The target is the ribosome-associated heat shock protein implicated in recycling of the 50S subunit, from Synergistales.

Target sequence: MRLDKYLKLSCLVKRRSVAAEMIDAGAVRLNGRPVKPASDVSDGDIVSVAFPFRLVEARVISSDERALRRGEPAAEIVAERRLDPEKNPWDDQAESLQGGHK

Starting nanobody, numbered sequentially along the chain: EVQLVESGGGLVKPGGSLRLSCAASGFTFSNFAMAWFRQAPGKEREFVSAIYRSGKTDYARSVKGRFTISRDNAKNSLYLQMNSLRAEDTAVYYCAAMRWLGDKFIPALTAYWGQGTLVTVSS

All structures and binding outcomes here are computed predictions, not measurements.

Round 1 makes the binder substitutions Arg99Thr, Ile106Lys and Thr110Met. Arg99 hydrogen-bonds to the backbone of target Pro52 and rests on Pro85, Ile106 lies against target Glu21 and Ala25, and Thr110 grazes Pro52. Incorporating these substitutions is predicted to reduce affinity. The variant has no reliable pose, so the cause is unclear.

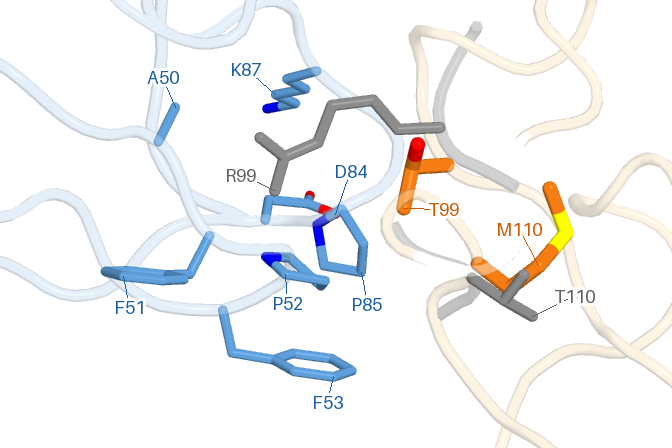
Arg99Thr and Thr110Met near target Pro52, Phe53 and Pro85, with old side chains gray, new ones orange and target residues blue. These views use one predicted model apiece and draw its polar contacts as dashes; the description keeps to bonds found in a majority of the models.

Round 2 combines Phe32Tyr, Arg99His, Trp100Ser and Tyr112Asn. Besides the Arg99 contacts, this involves Phe32 against target Pro85 and Glu86 and Tyr112 against target Phe53; Trp100 has no stable partner. The set is computed to hurt binding severely. No dependable complex emerges, possibly because several contact residues change together.

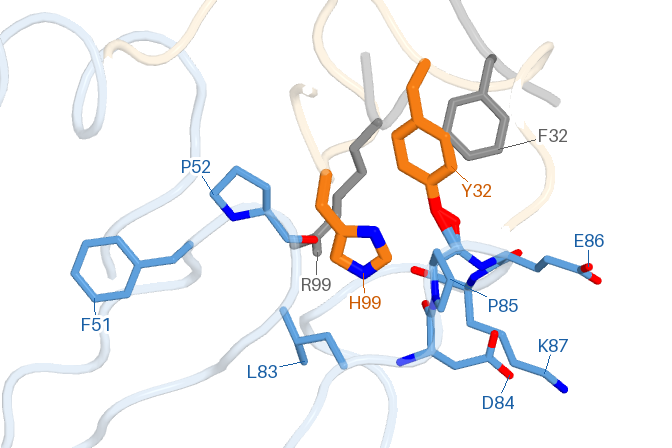
Arg99His and Phe32Tyr near target Pro52, Pro85 and Glu86.

Round 3 joins Arg99Val with Thr28Trp, Gly102Leu and Ala108Ser. Thr28 hydrogen-bonds to target Glu86, Gly102 skims target Ala25, and Ala108 skims target Val18 and Pro52. Relative to the running best, the modelled interaction is weaker. The pose is uncertain, but lost hydrogen bonds from Thr28 and Arg99 may contribute.

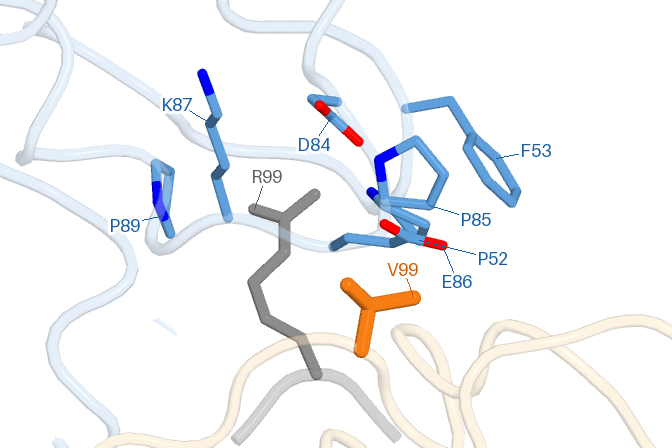
Arg99Val near target Pro52, Pro85 and Glu86.

Round 4 tests Leu109Val alone, at a CDR3 leucine seated on target Met22 and Ala27. Incorporating it is expected to lower affinity. The variant cannot be placed reliably; valine is probably too short to cover this nonpolar patch.

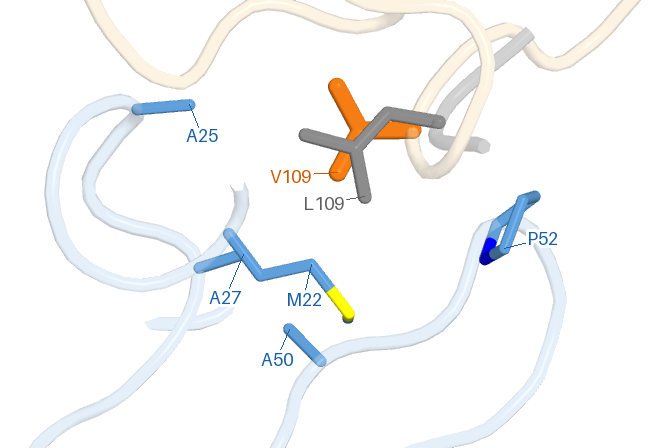
Leu109Val near target Met22 and Ala27.

Round 5 applies Arg99Leu, Ile106His and Tyr112Val, at CDR3 residues whose target partners include Pro52, Glu21 and Phe53, respectively. Evaluation of the trio predicts that it hurts binding. Without a trustworthy pose, the loss cannot be traced to any one change.

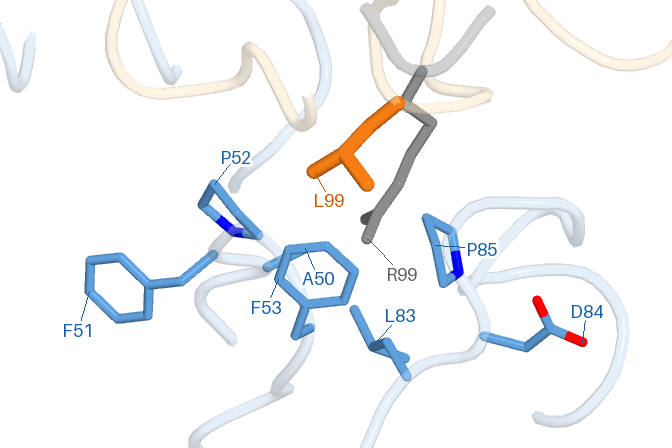
Arg99Leu near target Pro52, Phe53 and Pro85.

Round 6 tests Thr110Val, where the threonine only brushes target Pro52. Relative to the running best, still the starting nanobody, the predicted interaction is stronger, and Val110 is carried forward. Valine touches Pro52 just as lightly, so this contact does not explain the gain. Exchanging a hydroxyl for a methyl group may instead adjust how CDR3 sits.

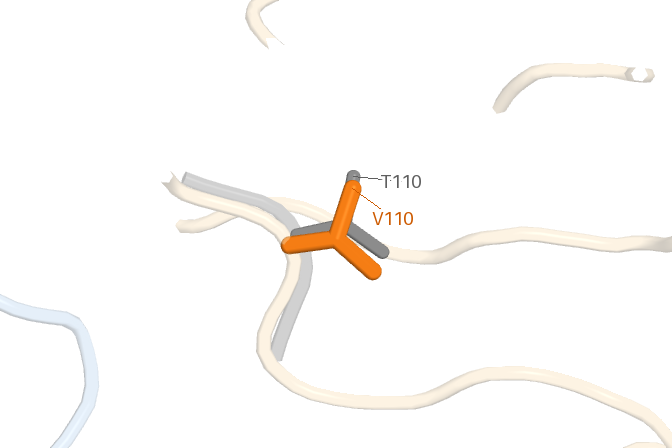
Thr110Val, with no target residue close enough to be drawn.

Round 7 introduces Phe32Tyr, Arg99Pro, Lys104Tyr and Ile106Gly. Arg99 now hydrogen-bonds to the target backbone at Pro52, Asp84 and Lys87, Phe32 still meets target Pro85 and Glu86, and Lys104 and Ile106 lean on target Glu21. Incorporating the set is predicted to reduce affinity sharply. The binding mode is unresolved, but proline cannot donate arginine's hydrogen bonds, and both proline and glycine could reshape the loop.

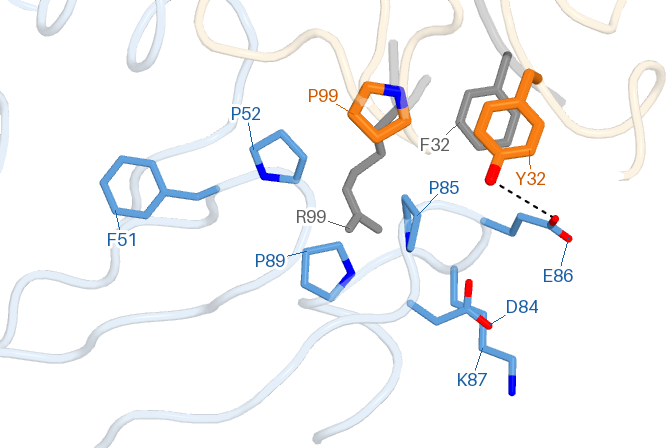
Arg99Pro and Phe32Tyr near target Pro52, Asp84, Glu86 and Lys87.

Round 8 combines Asn31Thr, Phe32Tyr, Leu101Arg and Gly102Arg. Asn31 grazes target Glu86 beside the Phe32 contact, Leu101 grazes target Ala25, Ala27 and Pro89, and Gly102 has no lasting partner. The combination is computed to hurt binding. Arg102 rests on target Ala25 and bonds to its backbone and that of Asp24, while Thr31 and Arg101 stay peripheral. Tyr32 keeps target Glu86 but loses Pro85, which may help offset the new bonds.

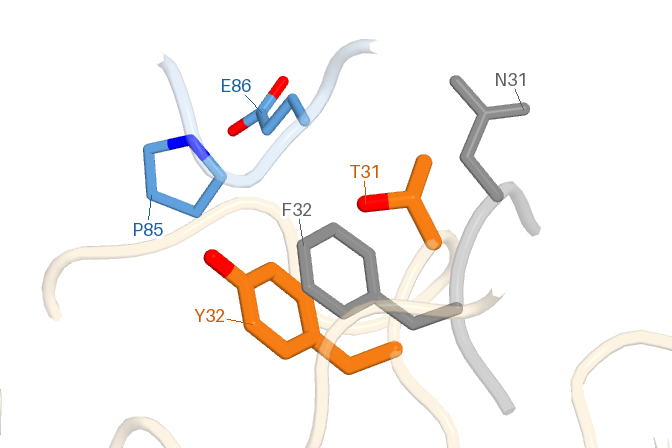
Phe32Tyr and Asn31Thr near target Pro85 and Glu86.

Round 9 tests Phe32Arg alone, replacing the CDR1 ring that lies on target Pro85 and Glu86. Relative to the running best, the modelled interaction is weaker. No reliable pose is found. A compact ring may suit this spot better than a long, flexible side chain, even one opposite in charge to Glu86.

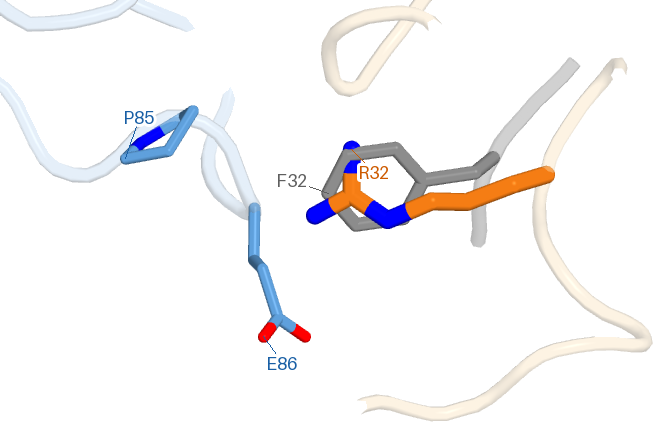
Phe32Arg near target Pro85 and Glu86.

Round 10 makes Phe27Tyr, Leu109Val and Tyr112Phe. Phe27 brushes target Glu86, Leu109 covers target Met22 and Ala27, and Tyr112 meets target Phe53. Incorporating these changes is expected to reduce affinity greatly. The new contacts are uncertain. Leu109Val, already unfavorable alone, probably accounts for part of the drop.

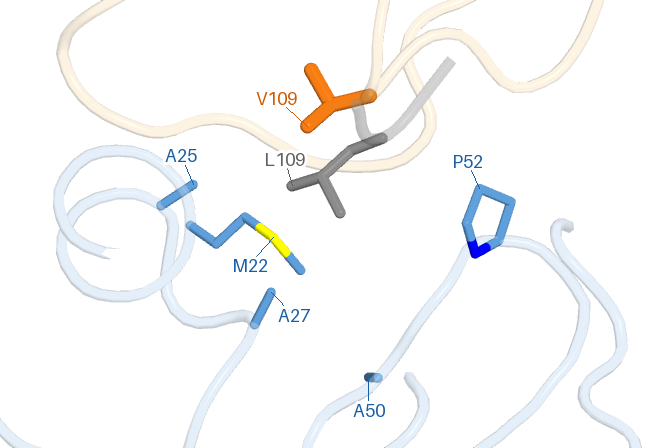
Leu109Val laid onto the earlier design's pose, near target Met22 and Ala27.

Round 11 introduces Trp100Arg, Leu101Arg and Ala108Glu. Trp100 has no stable contact, Leu101 skims target Ala25, Ala27 and Pro89, and Ala108 skims target Val18, Met22 and Pro52. Evaluation predicts that the set helps binding, and all three join the running best.

Arg100 lies against target Ala25 and Pro89 and hydrogen-bonds to the Ala50 backbone, Glu108 settles on target Val18, and Arg101 only grazes Ala25. Elsewhere, Arg99 gains a bond to the backbone of target Glu86 while releasing Pro85 and Lys87, Ile106 reaches target Met22, and Tyr112 reaches Pro85. Engaging positions 100 and 108 plausibly contributes, though no substitution is isolated.

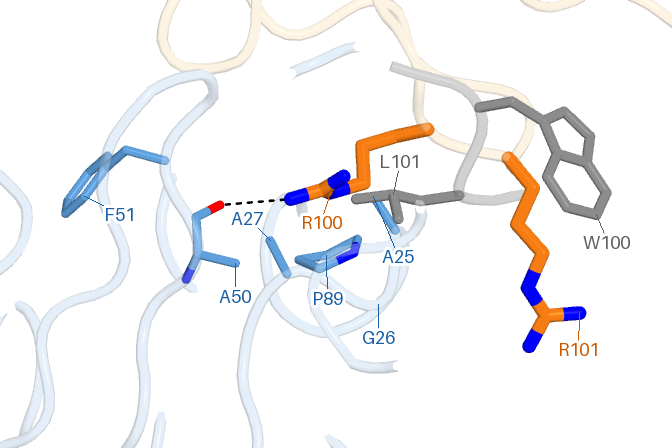
Trp100Arg and Leu101Arg near target Ala25, Ala50 and Pro89.

Round 12 applies Tyr52Ser, Met98Glu, Arg100Tyr and Glu108Gly. Binder Tyr52 and Met98 have no consistent target contact, whereas Arg100 and Glu108 hold those just described. Relative to the running best, the predicted interaction is much weaker. The variant has no credible pose; removing the Arg100 backbone bond and the side chain on target Val18 may both matter.

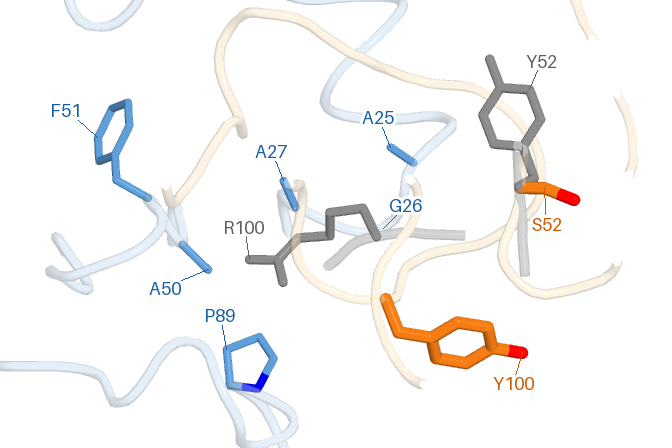
Arg100Tyr and Tyr52Ser laid onto the earlier design's pose, near target Ala25, Ala50 and Pro89.

Round 13 combines Phe32His, Tyr52Phe, Arg99Lys and Gly102Ser. Phe32 sits on target Pro85 and Glu86, Arg99 lies along Glu86 and bonds to its backbone, and Tyr52 and Gly102 lack steady partners. Incorporating the set is predicted to boost affinity greatly, and all four are kept.

His32 hydrogen-bonds to target Glu86 as Thr28 loses its bonds there, and Lys99 preserves the arginine's contacts. Ser102 brushes target Ala25, Phe52 remains unengaged, and Arg100 now rests on target Ala25, Gly26 and Ala27, bonding to the Gly26 backbone. The polar ring at position 32 and the reseated Arg100 may underlie the gain, but the credit cannot be divided.

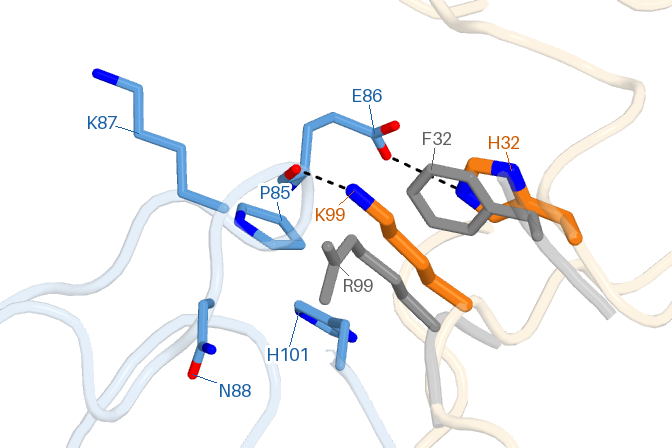
Arg99Lys and Phe32His near target Pro85, Glu86 and Lys87.

Round 14 makes Phe27Asn, Arg100Tyr and Arg101Phe. Arg100 spans target Ala25 to Ala27, while Phe27 and Arg101 lightly touch target Glu86 and Ala25, respectively. The set is computed to hurt binding severely. Asn27 and Tyr100 hold no stable contact, and Phe101 only skims target Asp24 and Ala25. His32 loses its bond to Glu86, Lys99 its packing there, and Tyr112 its contact with target Phe53, suggesting that the changes loosen the wider interface.

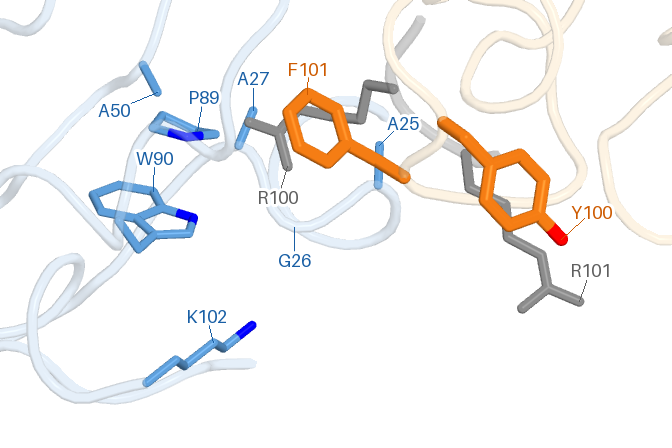
Arg100Tyr and Arg101Phe near target Ala25, Gly26 and Ala27.

Round 15 introduces Phe27Tyr, Arg101Asp, Ile106Lys and Leu109Trp. Phe27 and Arg101 make only glancing contacts, whereas Ile106 covers target Glu21 and Met22, and Leu109 target Met22 and Ala27. Relative to the running best, the modelled interaction is far weaker. The pose is unreliable, but a charge and a bulky ring may fit poorly around Met22.

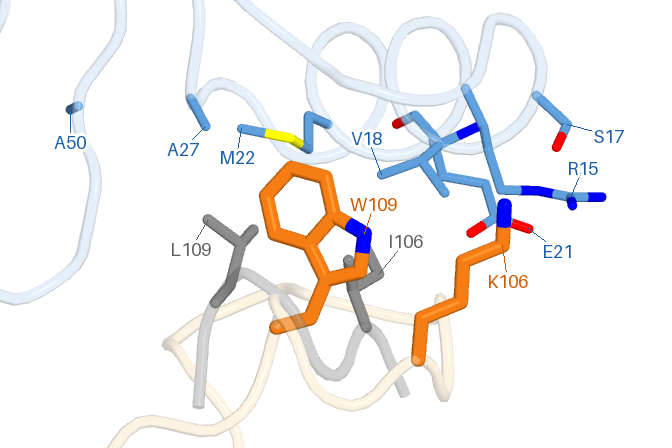
Leu109Trp and Ile106Lys laid onto the earlier design's pose, near target Glu21, Met22 and Ala27.

Round 16 applies Arg100Ile, Arg101Ser and Ile106His, at residues that together contact target Glu21, Met22 and Ala25 to Ala27. Incorporating them is expected to reduce affinity sharply. No dependable complex emerges. Isoleucine's side chain cannot bond to the backbone of target Gly26, which may be part of the reason.

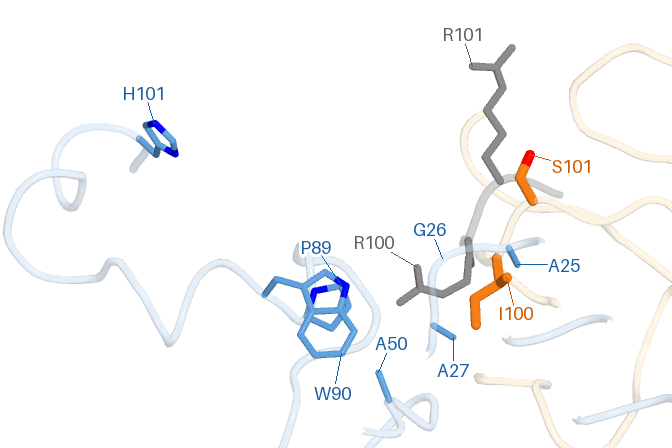
Arg100Ile and Arg101Ser near target Ala25, Gly26 and Ala27.

The best design overall comes from round 13 and carries Phe32His, Tyr52Phe, Arg99Lys, Trp100Arg, Leu101Arg, Gly102Ser, Ala108Glu and Thr110Val. Its interface is modelled with confidence, and it is predicted to bind far better than the starting nanobody.

Final sequence: EVQLVESGGGLVKPGGSLRLSCAASGFTFSNHAMAWFRQAPGKEREFVSAIFRSGKTDYARSVKGRFTISRDNAKNSLYLQMNSLRAEDTAVYYCAAMKRRSDKFIPELVAYWGQGTLVTVSS

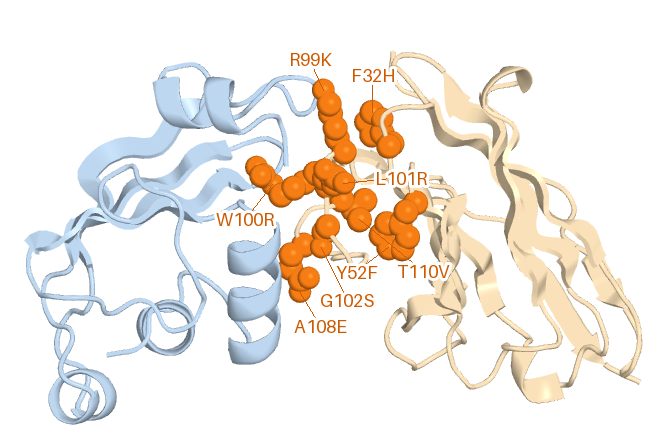
The whole final complex, with the target pale blue, the binder pale orange and side chains that differ from the start as orange spheres.

The predictions favor a binder that uses mainly CDR3 to bridge two target surfaces: the helix and loop from Val18 to Ala27, and the loops bearing Phe53, Pro85 and Glu86. On the first, they favor medium-sized aliphatic side chains, Ile106 and Leu109, around target Met22, and a long hydrogen-bond donor, Arg100, on the backbone at target Gly26. Lys104 adds a salt bridge to target Glu21, and Glu108 rests on target Val18.

On the second surface, the preferred design surrounds target Glu86 with hydrogen bonds from a compact ring (His32), a long basic side chain (Lys99) and Tyr112, which also covers target Phe53 and Pro85. Valine is favored over threonine at binder position 110 despite minimal contact.

The predictions argue most directly against Leu109Val and Phe32Arg, each tested alone. They also disfavor every variant that removes the basic side chain at 99, replaces Arg100, Ile106 or Tyr112, or puts tyrosine at 32, although that evidence comes only from combined substitutions.